Researcher: The target is bacterial peptide deformylase: MSIVKYGEAVLRNKTKPVVDFDDRLRKTIEQMKAKMFEANGVGLAATQVGLDLALFVAKLGEEVYAFVNPVIVPLSMEKNKDEEGCLSVPGVWVEVERFERIRLRAQYPDGKEVDLELEGYHARIVQHEVDHLNGVLIIDRIPPKKRREISEQLDEIARNN

The starting design is a 79-residue minibinder: SLVAMLEADVRDLMQILENVARDLPHIKDAMMADPDYKQIMRLKKEFERTKSQKVLQRMLRLLHRLARKHGFMDYVPRI

How does it sit?

Modeller: All structures and binding outcomes here are computed, not measured. The binder's first helix lies against target Gly61, Glu62 and His122, and its fourth runs past target Tyr121 and Glu83. Its tail passes target Trp93 and makes backbone hydrogen bonds with Asn40, Val42 and Gly85.

Researcher: The first round changes binder Asp12 to Gln. The aspartate forms a salt bridge with target Lys59.

Modeller: Computed binding holds steady, so the starting design remains the current lead. Glutamine only grazes target Val42 and Lys59, suggesting the bridge is dispensable.

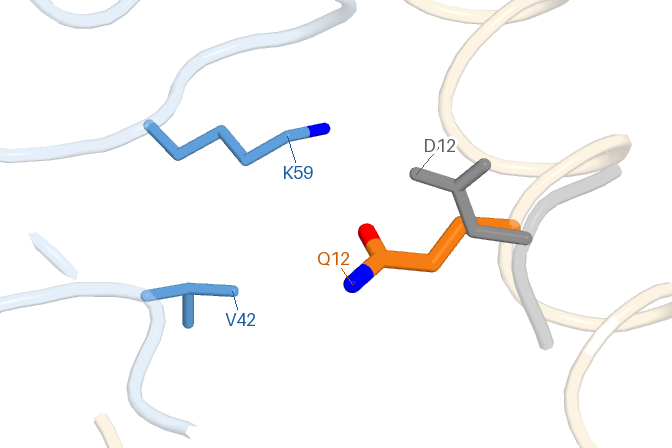
Asp12 to Gln, with the old side chain gray, the new one orange, and target Val42 and Lys59 blue. Each close-up shows one of several predicted models, with close polar atoms joined by dashes; only those that persist from model to model count as bonds in the text.

Researcher: What about Asp9 to His, Met73 to Phe and Val76 to Thr? Asp9 hydrogen-bonds to target Gly61 and His122, while the other two rest on target Trp93.

Modeller: This variant is far less likely to bind, by the model, and is dropped. It has no reliable placement on the target, and no single edit can be blamed.

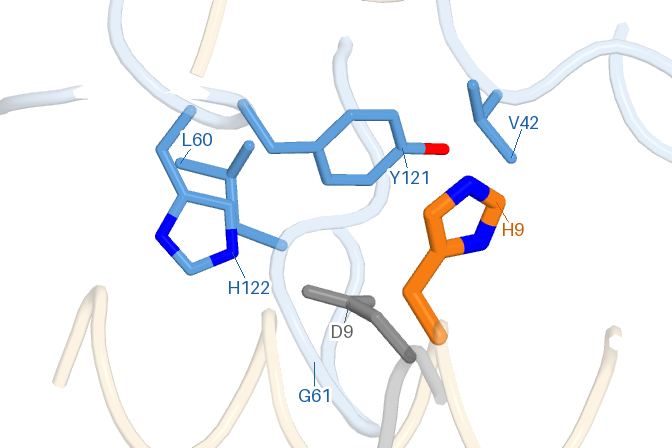
Asp9 to His, overlaid on the earlier design's pose, near target Gly61, Tyr121 and His122.

Researcher: And Pro77 to Ala? The proline nestles against target Asn40, Gly41 and Val42.

Modeller: Computed binding goes down sharply, so proline stays. Alanine keeps the first two contacts but loses Val42. The ring probably supplies nonpolar contact and stiffens the tail for backbone pairing.

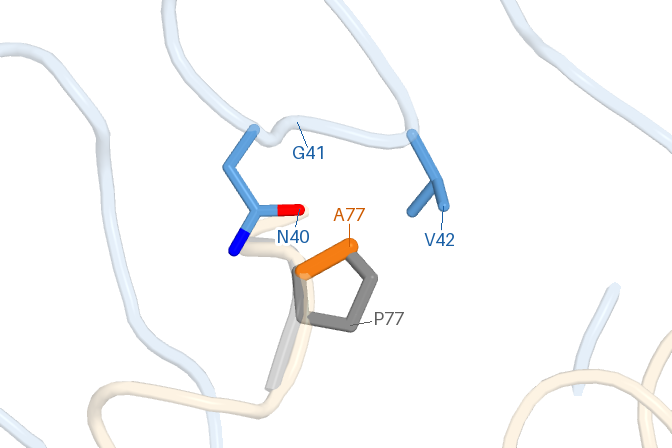
Pro77 to Ala, beside target Asn40, Gly41 and Val42.

Researcher: Next come Leu60 to Ala, Arg68 to Tyr and Arg78 to Glu. Leu60 touches target Tyr121, Arg68 pairs with target Glu83, and Arg78 lies along target Gly85 to Leu87 and Trp93.

Modeller: The model finds binding much less likely, and the current lead stands. No dependable pose emerges. Lost packing, a lost salt bridge and a reversed charge could each contribute.

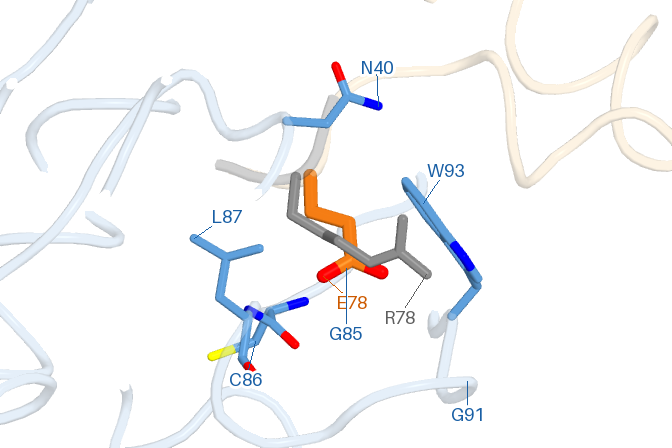
Arg78 to Glu, near target Cys86, Leu87 and Trp93.

Researcher: How about Gln53 to Ser, where the glutamine hydrogen-bonds to target Glu119?

Modeller: Computed binding goes up, making this the current lead. Serine hardly reaches Glu119, so the contacts don't explain the gain.

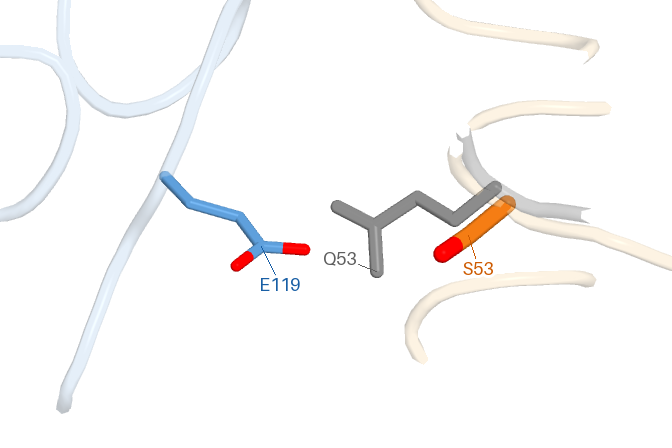
Gln53 to Ser, beside target Glu119.

Researcher: Then Met73 to Pro? The methionine leans on target Trp93.

Modeller: By the model, that is less likely to bind, so methionine is kept. Proline scarcely meets the tryptophan, probably lacking the reach, and may also constrain the loop awkwardly.

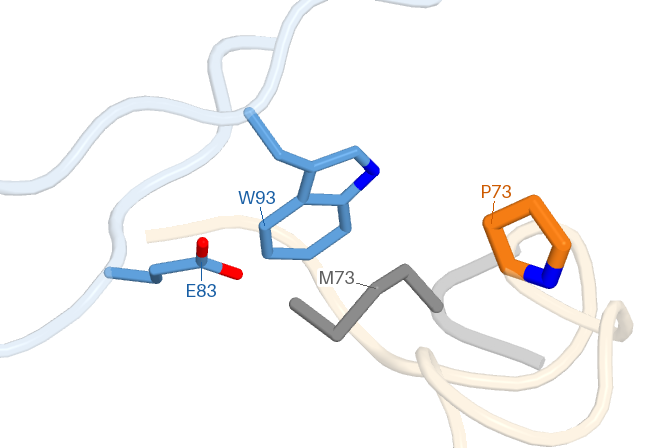
Met73 to Pro, near target Glu83 and Trp93.

Researcher: What happens with Ala8 to Leu? The alanine sits against target Gly61 and Glu62.

Modeller: Up goes computed binding, and Leu8 joins the current lead. It touches the same residues, but elsewhere binder Lys54 gains a salt bridge with target Glu78 and binder Leu56 meets target Tyr121, while some other contacts fade. A subtle repositioning may be responsible.

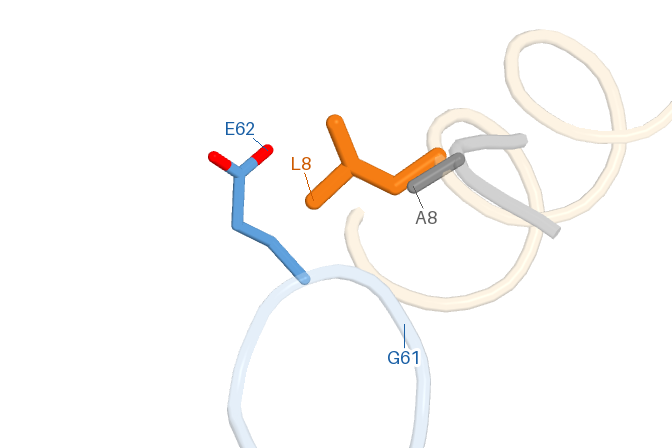
Ala8 to Leu, beside target Gly61 and Glu62.

Researcher: Now Leu8 to Arg, Met73 to Glu and Tyr75 to Arg. Leu8 touches target Gly61 and Glu62, Met73 touches target Trp93, and Tyr75's backbone bonds to target Asn40.

Modeller: Computed binding falls a long way, and none is kept. Arg8 pairs with Glu62, but binder Arg11 loses that bridge, and target Lys59's positive charge is close. Glu73 puts a charge against the tryptophan, while Arg75 retains the backbone bond. Repulsion and poorer nonpolar packing are both plausible costs.

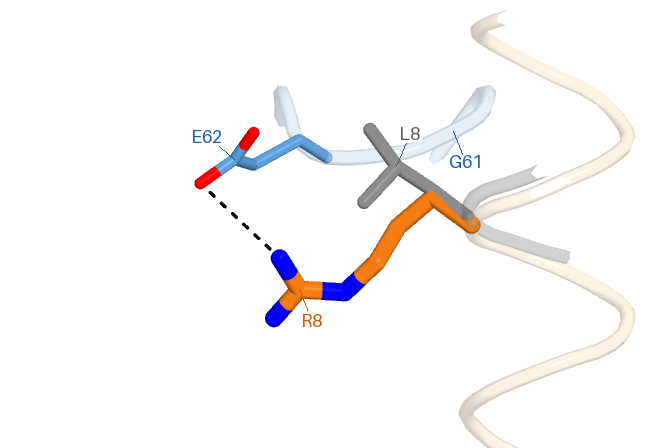
Leu8 to Arg, beside target Gly61 and Glu62.

Researcher: And Asp9 to Asn, Arg68 to Glu and Tyr75 to Leu? The old residues bond to target Gly61 and His122, to Glu83, and to Asn40, respectively.

Modeller: That combination is much less likely to bind, by the model, and is set aside. Asn9 keeps His122 but loses Gly61, Leu75 only brushes Asn40, and Glu68 has no stable partner. Facing Glu83 with another acid may hurt, though that edit isn't isolated.

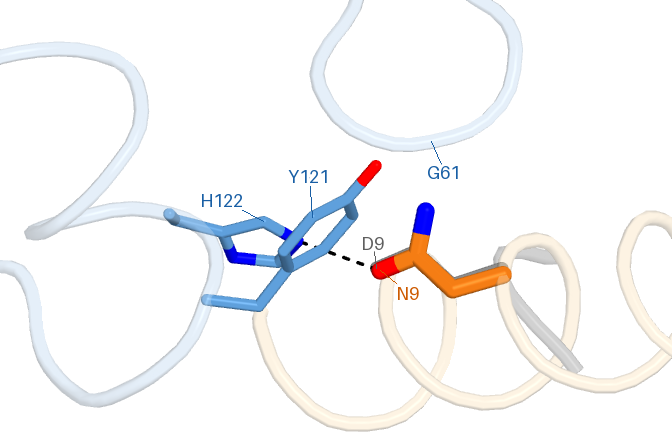
Asp9 to Asn, near target Gly61, Tyr121 and His122.

Researcher: This round has Lys54 to Arg, His64 to Ile and Ile79 to Trp. Lys54 pairs with target Glu78, His64 hydrogen-bonds to target Glu83, and Ile79 sits among target Val42, Tyr121, Ile125 and His128.

Modeller: Computed binding goes down steeply, leaving the current lead in place. Arg54 loses the bridge and Ile64 the hydrogen bond. Trp79 adds backbone bonds but loses Ile125. Its bulk may fit the pocket poorly, but the other losses could matter too.

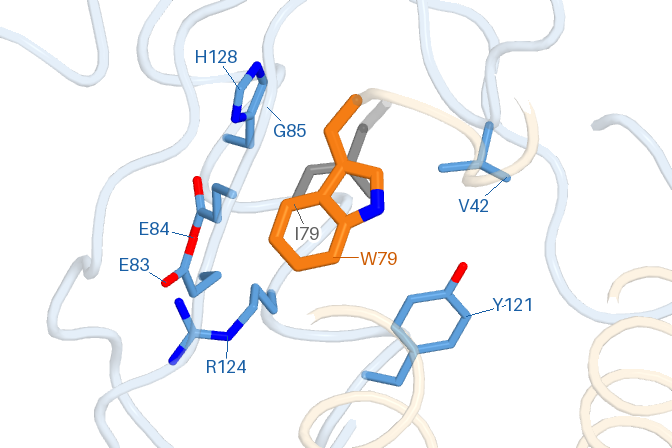
Ile79 to Trp, among target Val42, Tyr121, Arg124 and His128.

Researcher: What of Leu2 to Lys, Ser53 to Asn and Arg78 to Val? Leu2 skims target Glu119, Ser53 rests on it, and Arg78 lies along target Leu87 and Trp93.

Modeller: The model rates this less likely to bind, so it is discarded. Lys2 and Asn53 gain hydrogen bonds to the target's backbone, and Val78 keeps arginine's partners. However, binder Ile79 loses target Gly85 and Tyr121, so a disturbed tail may outweigh the new bonds.

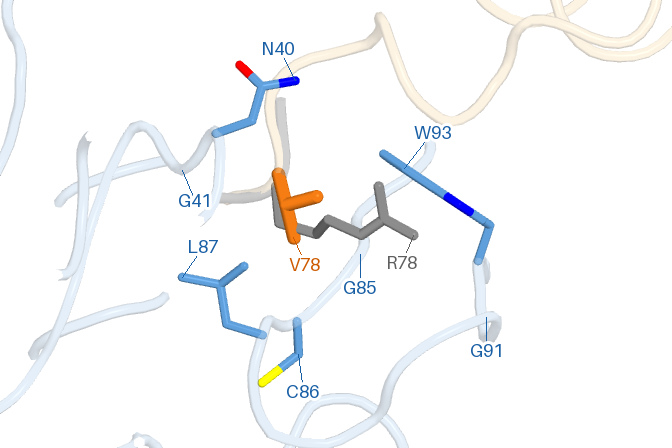
Arg78 to Val, near target Asn40, Leu87 and Trp93.

Researcher: Take Arg61 to Gln, Asp74 to Phe and Arg78 to Ala. Arg61 pairs with target Asp82, Asp74's backbone bonds to target Asn40, and Arg78 reaches target Trp93.

Modeller: There is a large drop in computed binding, and nothing carries forward. The backbone bonds at 74 and 78 survive, but Gln61 trades the salt bridge for a hydrogen bond and Ala78 falls short of Trp93. Either loss could contribute.

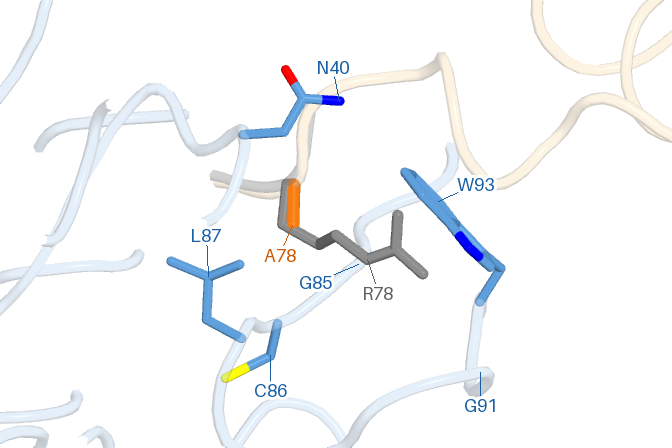
Arg78 to Ala, near target Asn40, Leu87 and Trp93.

Researcher: And Met5 to Pro? The methionine fits against target Leu60, Gly61, Tyr65 and His122.

Modeller: Computed binding goes down, so Met5 stays. Proline leaves only a faint contact with Gly61. It probably both vacates a largely nonpolar patch and disrupts the helix.

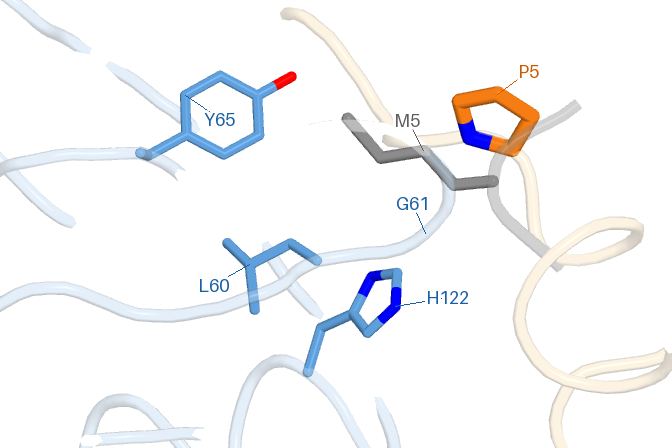
Met5 to Pro, near target Leu60, Gly61, Tyr65 and His122.

Researcher: How does Arg68 to Lys fare, given the arginine's salt bridge with target Glu83?

Modeller: It is about as likely to bind, by the model, and the current lead keeps arginine. Lysine makes the same bridge, so either positive side chain seems to serve.

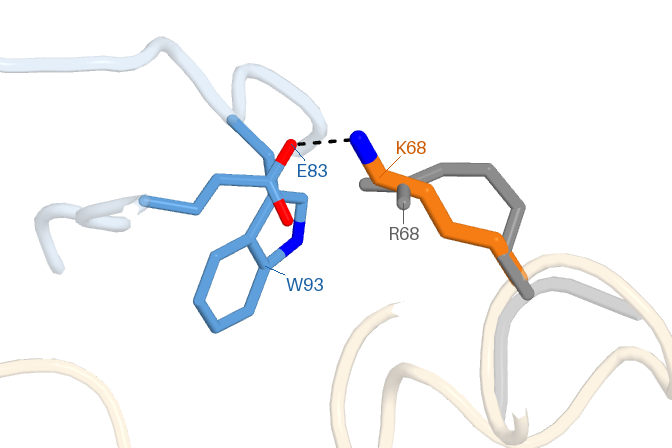
Arg68 to Lys, near target Glu83 and Trp93.

Researcher: Consider Leu8 to Ala, Leu56 to Phe and Arg78 to Lys. Leu8 touches target Gly61 and Glu62, Leu56 touches target Tyr121, and Arg78 runs along target Gly85 to Leu87 and Trp93.

Modeller: Computed binding goes up, and all three enter the current lead. Each keeps its partners, and binder Leu6 regains target His122. Phenylalanine may suit the tyrosine's ring, while lysine preserves length and charge, but the credit can't be divided. With alanine back, Leu8 is evidently not essential in this setting.

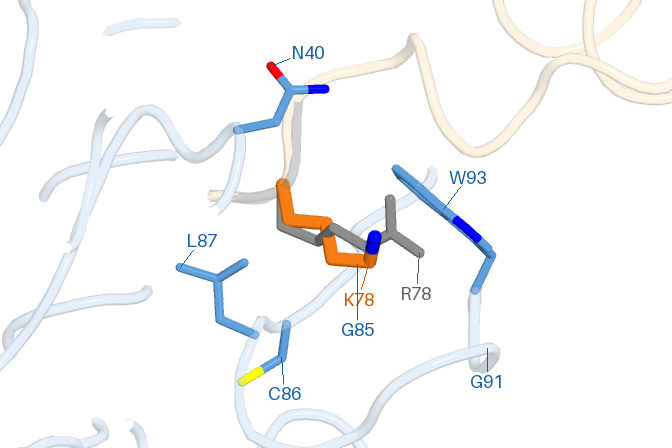
Arg78 to Lys, near target Cys86, Leu87 and Trp93.

Researcher: What about Lys54 to Glu? The lysine now bridges to target Glu78 and Glu100.

Modeller: Computed binding barely moves, and lysine is retained. Glutamate makes no lasting contact, so those bridges apparently add little, perhaps because water competes for the charges.

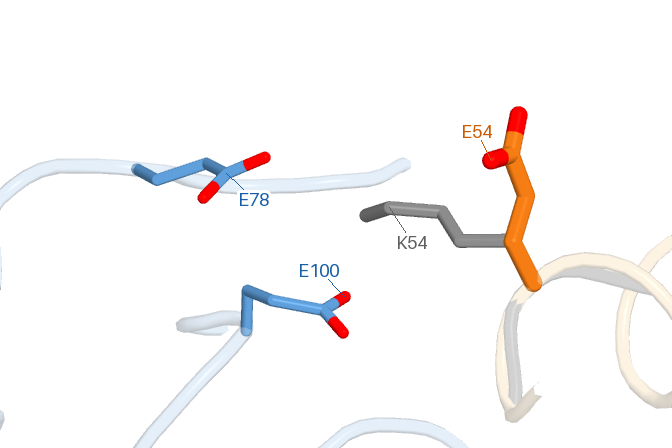
Lys54 to Glu, near target Glu78 and Glu100.

Researcher: And Met73 to Leu, where methionine lies against target Trp93?

Modeller: The model sees essentially no difference, so the current lead is unchanged. Leucine maintains the contact that proline nearly lost, suggesting another sizeable nonpolar side chain will do.

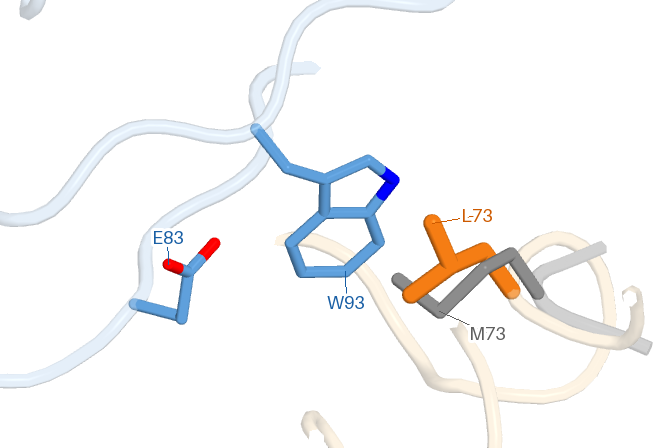
Met73 to Leu, near target Glu83 and Trp93.

Researcher: Which design is best overall?

Modeller: The one carrying Gln53 to Ser, Leu56 to Phe and Arg78 to Lys: SLVAMLEADVRDLMQILENVARDLPHIKDAMMADPDYKQIMRLKKEFERTKSSKVFQRMLRLLHRLARKHGFMDYVPKI

It is far more likely to bind than the start, by the model, and its interface is confidently predicted.

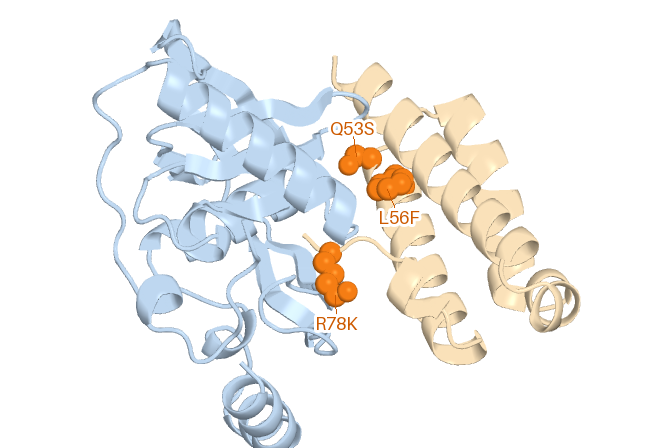
The final complex, with the target pale blue, the binder pale orange and side chains that differ from the start as orange spheres.

Researcher: So what does this target want from a binder?

Modeller: The predictions favor a tail that pairs its backbone with target Asn40, Val42 and Gly85. Single edits support binder Pro77 beside target Val42, Met or Leu at binder 73 against target Trp93, Met5 on the target's Leu60 patch, and a small serine at binder 53.

Combined edits give weaker support for a long, positive side chain at binder 78, isoleucine at 79, Phe56 and Leu60 against target Tyr121, and Asp9 by target His122. They also favor positive residues at binder 61 and 68, facing target Asp82 and Glu83.

The predictions argue against proline at binder 5 or 73 and alanine at 77 and, more tentatively, against arginine at 8, acids at 68, 73 or 78, and tryptophan at 79. The salt bridges from binder 12 and 54 each appear optional.